Mutating a minibinder against a Xenorhabdus carbohydrate kinase

The target is a PfkB family carbohydrate kinase from Xenorhabdus, possibly one domain of it. Its site comprises a beta strand with neighbouring loops and helices.

Target sequence: MHRTKSNRIYFNLHLRYKAGIVRNWLSYIHTIRPNRLEAEKISGIKINSIKEAKLVTSWFHEQGVQRVVLSMGADGVYYSELDYVSGHSPAFPVDIVNNTGSGDAMMAGLVHCALAGMDFKESVYFAQRCAALVLSTELIYSLTLSPFDVENLLVLDSYR

Starting binder, 64 residues: MEPITLDGVVVIDKKPDDEKEIEEAIKELKEKAKKDGGDIEVEPSPYKNKDKKEFVIPFRIEFN

Structure prediction before any mutation:
Amino acid sequence: MHRTKSNRIYFNLHLRYKAGIVRNWLSYIHTIRPNRLEAEKISGIKINSIKEAKLVTSWFHEQGVQRVVLSMGADGVYYSELDYVSGHSPAFPVDIVNNTGSGDAMMAGLVHCALAGMDFKESVYFAQRCAALVLSTELIYSLTLSPFDVENLLVLDSYR
Amino acid sequence: MEPITLDGVVVIDKKPDDEKEIEEAIKELKEKAKKDGGDIEVEPSPYKNKDKKEFVIPFRIEFN
């Protein structure tokens, strides 16, 4: 399958302990955004520090994934783009109001930036802001990978 | 135990003219989902990227 210009597949995950199914799809995935537990179950590597986060993202690259954004909650994200850049981005300090939908917001932010042609590191920063906004509001929000939903987040973010 | 859900988008670099072109763009994805026992849902109206001539086709696969 060619994933260069025509088709780029981005995945957000809702894992239910059957990591084997996800492994069968990794060769089709351009960008994956797992949380720590999901990444551990998929890779078989425990993540106790940034060292293991780096190992896990390298493992995903070996499976064919181009961009990995490993979300670690209050520890922020460890991001990696094959043959380009990797690093740790600390979480935004937020008062958590709503613990639902922040992962969806982060994925929507990543997709928005990819379509806009933004640099990967800048895209991670933007996506973390989207997630922080959802965590800090009372809005029941589900970013089901819609560009319109990301635009609404941009409006809200402009008042911060 | 809740079903396993894979949410994603297919990004294509030109506007599909009709539903048949959308089906062609995601054909391989649908075939793999069926082989793996997943029920796939695709958004009927793909989203347009404001800054580029690329289109996003959201999908969800549930494995029961």

All structures and binding outcomes here are computed, not measured. Each mutant is made from and compared with the current lead, initially the starting binder. Mutations always refer to the binder.

1. Q: What would you expect from V11Y+D36L+D51M? A: Expect weaker binding. In the current lead, Val11 rests against target Arg8, Tyr10 and Leu115, Asp36 hydrogen-bonds to target Trp25, and Asp51 has no lasting contact. The mutant cannot be placed reliably, so crowding by tyrosine and loss of that bond are only possibilities.

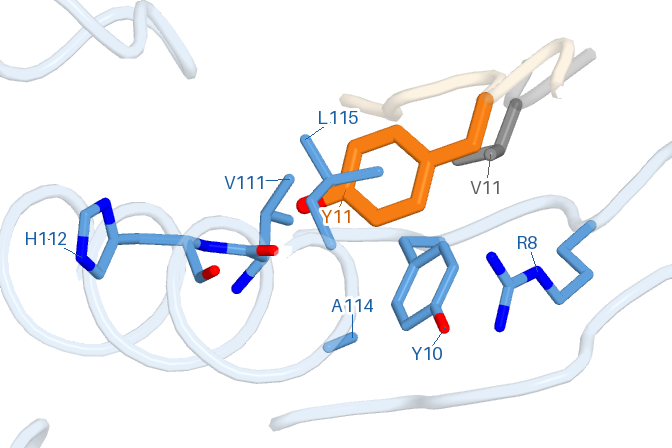
V11Y overlaid on the earlier pose, with the old side chain gray, the new one orange, and target residues including Arg8, Tyr10 and Leu115 blue. Each close-up shows one of several predicted models, with close polar atoms joined by dashes; the text goes by what most predictions agree on, which may be fewer bonds.

2. Q: Is the binder improved by I4E+L29W+I61Y? A: It appears not; predicted binding worsens sharply. Originally, binder Ile4 touches target Lys18, while binder Leu29 and Ile61 meet target Trp25. Larger rings may crowd that tryptophan, but there is no dependable model to confirm it.

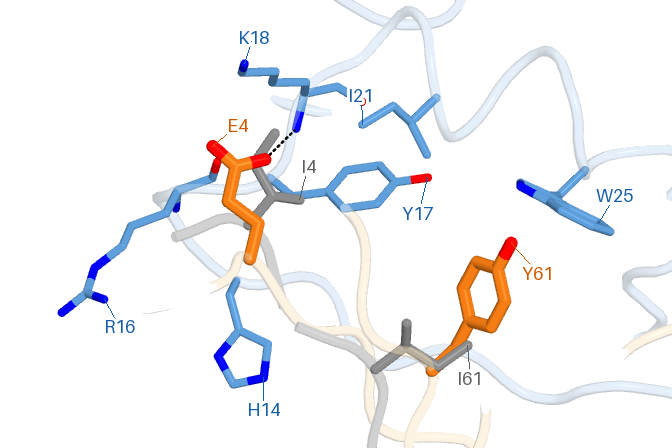
I4E and I61Y with target Lys18, Ile21 and Trp25.

3. Q: How does I4D+V11I+E28F alter recognition of the target? A: Predicted recognition improves greatly, and this becomes the current lead. Binder Asp4 hydrogen-bonds to the backbone of target Arg16, Tyr17 and Lys18, as suits a carboxylate facing loop amides. Binder Phe28 lies against target Tyr28, which glutamate only grazed, and binder Ile11 keeps valine's contacts. The credit cannot be divided.

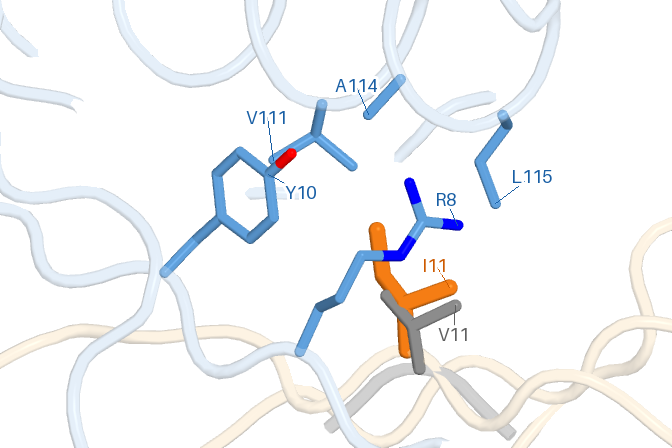
V11I with target Arg8, Tyr10 and Leu115.

4. Q: How does D7F+I11T+E21R look for binding? A: Poor; predicted binding deteriorates. Binder Phe7 forfeits aspartate's hydrogen bond to target His14, and the smaller, polar Thr11 stops packing against target Arg8 and Leu115. A hydrogen bond from Arg21 to target Asn7 apparently fails to compensate.

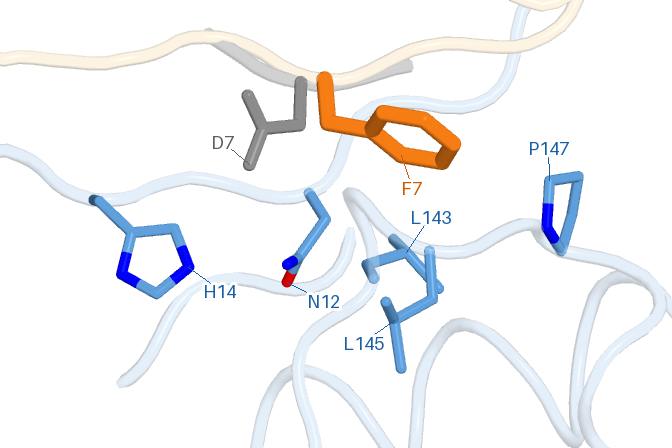
D7F with target Asn12 and His14.

5. Q: Up, down or flat: how does K32E+F63L+N64F affect binding? A: Far down, by prediction, with no trustworthy placement. In the current lead, Lys32 lies along target Asn24, Trp25 and Tyr28, Phe63 meets target Lys18 and Ile21, and Asn64 has no steady partner. Shorter side chains at 32 and 63 may sacrifice that packing.

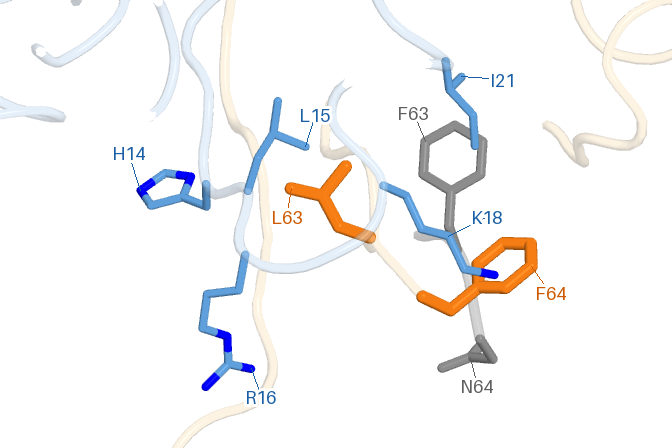
F63L and N64F overlaid on the earlier pose, with target Leu15, Lys18 and Ile21.

6. Q: What would you expect from L6I+D7T+N64P? A: Expect stronger binding; this becomes the current lead. Binder Asp7 sat near the like-charged target Asp104, whereas neutral threonine hydrogen-bonds to it and to target Asn12, plausibly relieving repulsion. Binder Ile6 trades target Trp25 for Leu13, and the backbone of binder Pro64 bonds to target Lys18. Any of these may contribute.

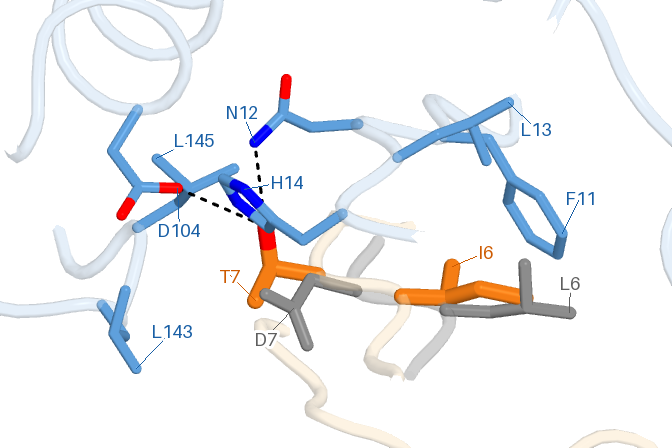
D7T and L6I with target Phe11, Asn12, Leu13 and Asp104.

7. Q: Is the binder improved by T5R+S45R+P58L? A: It appears not; predicted binding barely changes, and the current lead stays. Binder Arg5 adds packing against target His14, while binder Arg45 and Leu58 reach target Phe148. Lost contacts with target Ser6, Tyr10 and Leu145 may offset these gains.

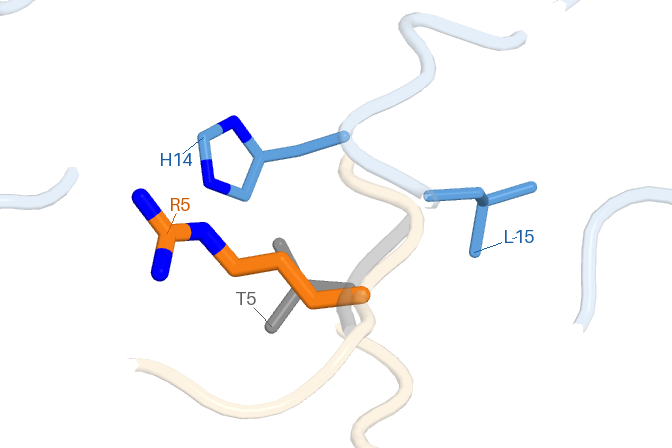
T5R with target His14 and Leu15.

8. Q: How does T7N+L29Y+E54F alter recognition? A: Predicted recognition worsens greatly. Binder Asn7 keeps the backbone pairing but loses threonine's side-chain bonds to target Asn12 and Asp104. Binder Tyr29 adds bulk beside target Trp25 and Ile9, and binder Phe54 gives up a salt bridge to target Arg8. No single cause is isolated.

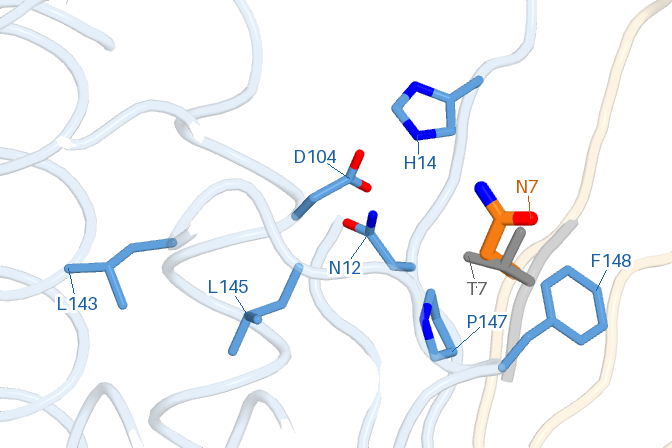
T7N with target Asn12, His14 and Asp104.

9. Q: How does D4M+E54D+R60M look for binding? A: Poor; modelled binding weakens. Methionine cannot replace the hydrogen bonds from binder Asp4 to the target loop, a likely cost. The shorter Asp54 also loses the bridge to target Arg8, and Met60 leaves target Leu143.

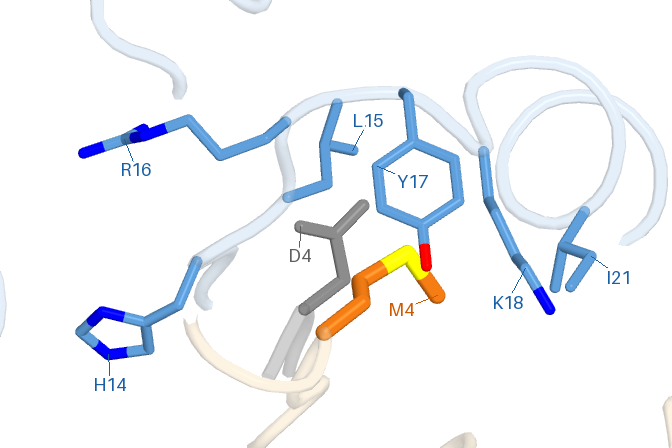
D4M with target Arg16, Tyr17 and Lys18.

10. Q: Up, down or flat for I6A+E54R+F63L? A: Down, in the prediction. Binder Ala6 keeps target Phe11 but loses Leu13 and Leu15, and binder Leu63 only brushes target Leu15 and Ile21, suggesting an underfilled hydrophobic patch. Binder Arg54 exchanges the salt bridge for a bond to the backbone of target Leu115.

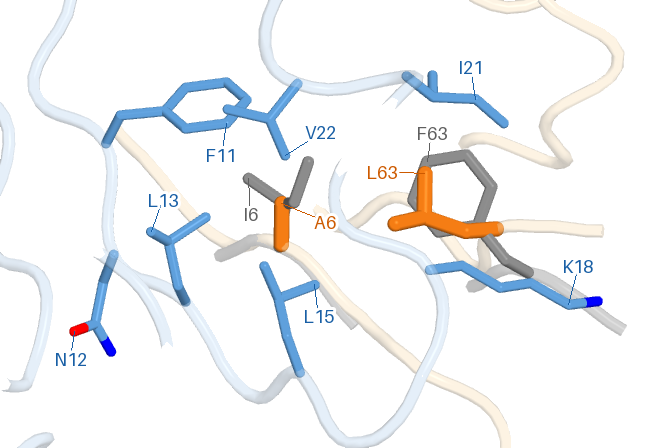
I6A and F63L with target Phe11, Leu13, Leu15 and Ile21.

11. Q: What would you expect from D4E+I6V+V9N? A: Expect roughly unchanged binding, so the current lead stays. Binder Glu4 preserves the loop hydrogen bonds and Val6 the hydrophobic contacts, probably because each keeps its predecessor's chemistry. Binder Asn9 stops packing against target Tyr10 but still pairs with its backbone.

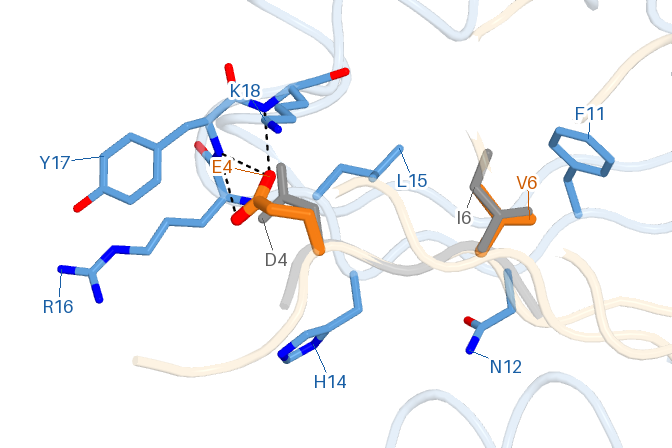
D4E and I6V with target Phe11, Leu15, Arg16 and Lys18.

12. Q: Is the binder improved by G8I+V10E+Y47I? A: It appears not; predicted binding falls steeply, and no reliable complex emerges. Beforehand, binder Gly8 skims target Tyr10 and Leu145, Val10 meets target Ile9, and Tyr47 meets target Pro147. Bulk at 8 or charge at 10 could disrupt the paired strands.

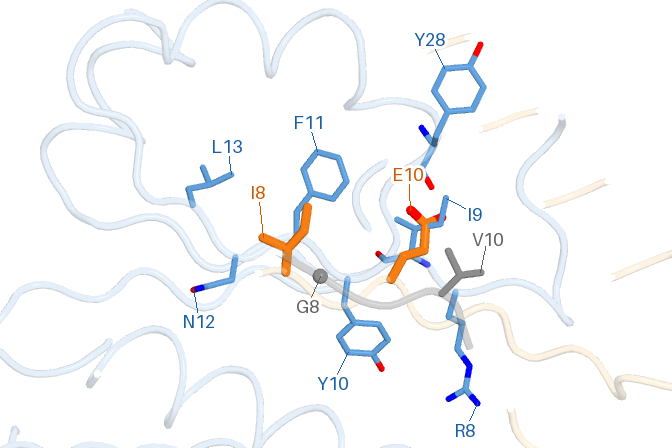
V10E and G8I overlaid on the earlier pose, with target Ile9, Tyr10 and Phe11.

13. Q: How does D13N+E21H+N49E alter recognition? A: Predicted recognition is about unchanged, and the mutant is not kept. Binder Asn13 retains backbone pairing with target Ser6 but loses a salt bridge to target Arg8, while binder His21 and Glu49 lose their contacts. These interactions seem dispensable.

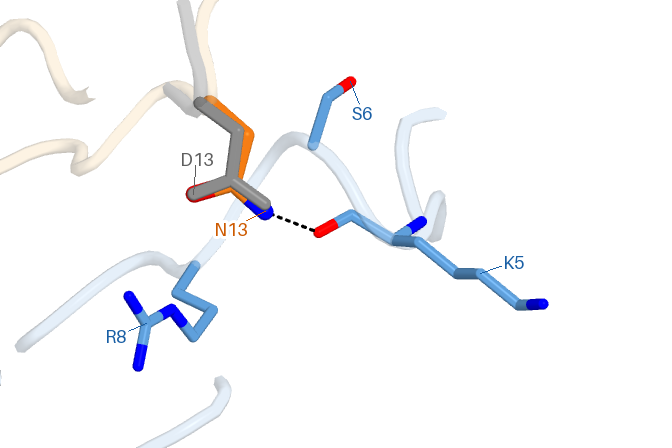
D13N with target Lys5, Ser6 and Arg8.

14. Q: How does V9L+Y47Q+P58E look for binding? A: Poor; computed binding declines. Binder positions 9, 47 and 58 lose packing against target Tyr10, Pro147 and Leu145 respectively. Reduced hydrophobic contact may be responsible, though binder Thr7 also loses its bond to target Asp104.

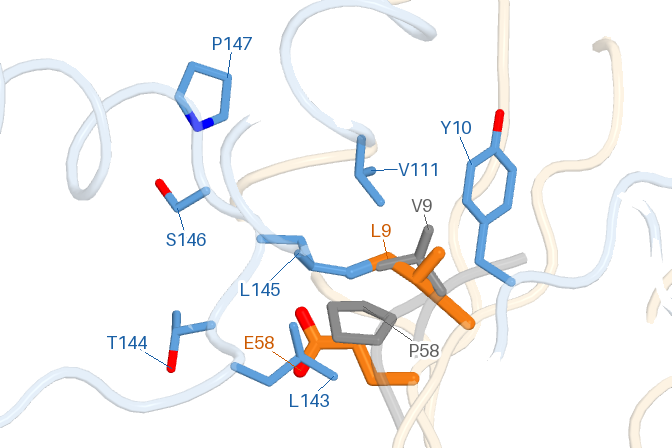
V9L and P58E with target Tyr10, Val111 and Leu145.

15. Q: Up, down or flat for I6M+F28V+I61Y? A: Predicted binding goes far down. Binder Met6 shifts from target Leu15 to Trp25, Val28 loses target Met1, and Tyr61 remains against target Trp25. Binder Leu29 loses that tryptophan and Thr7 its side-chain bonds, suggesting a wider disturbance of the fit.

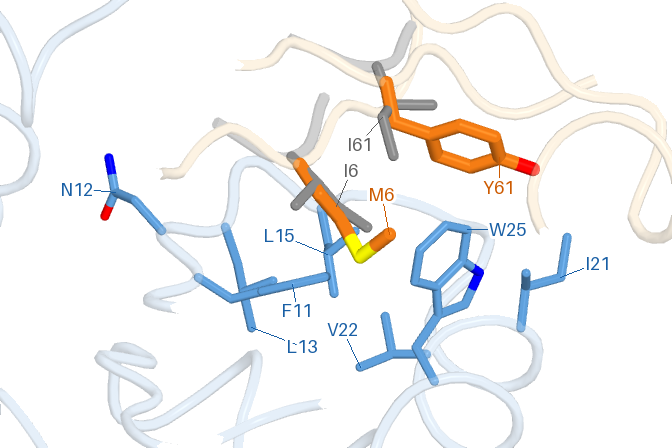
I6M and I61Y with target Phe11, Leu13 and Trp25.

16. Q: What would you expect from T5R+D36Q+E54F? A: Expect stronger binding; this becomes the current lead. Binder Arg5 gains a salt bridge to target Asp104. The longer Gln36 keeps the bond to target Trp25 and reaches the backbone of target Ile21. Binder Phe54 stays against target Leu115 but loses the bridge to target Arg8. T5R also appears in neutral mutant 7, without its bridge, and E54F in much poorer mutant 8, so context seems to matter.

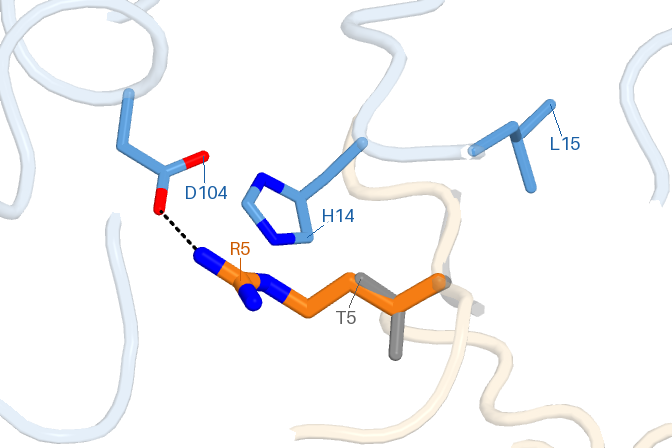
T5R with target His14, Leu15 and Asp104.

The best design is mutant 16, carrying I4D+T5R+L6I+D7T+V11I+E28F+D36Q+E54F+N64P. It has a confidently modelled interface and is predicted to bind far better than the start.

Final sequence: MEPDRITGVVIIDKKPDDEKEIEEAIKFLKEKAKKQGGDIEVEPSPYKNKDKKFFVIPFRIEFP

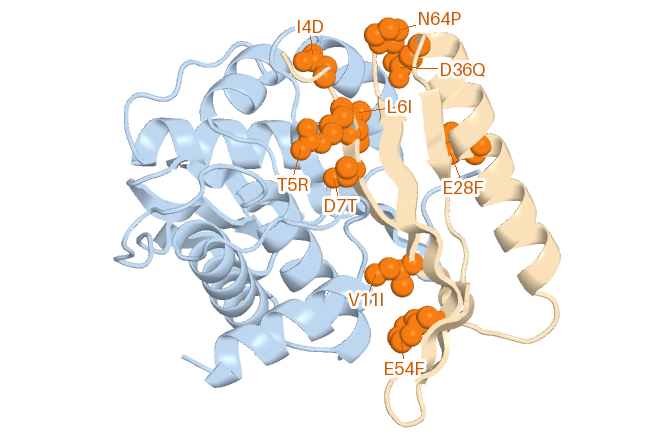
The final complex, with the target pale blue, the binder pale orange and mutated side chains as orange spheres.

What does this target want? The predictions favor a binder strand whose positions 5, 7, 9, 11 and 13 pair with the target backbone from His14 to Ser6. On the binder, they favor aspartate or glutamate at 4 for the target loop, isoleucine or valine at 6, and isoleucine at 11. Arginine at 5 and threonine at 7 suit target Asp104.

Around target Trp25 and its helix, they favor binder Phe28, Leu29, Lys32, Gln36, Ile61 and Phe63. They disfavor large aromatics at 29 or 61, alanine at 6, leucine at 63 and, less certainly, bulk at 8 or negative charge at 10 or 32. Because every mutant combines several mutations, each positional preference remains an inference.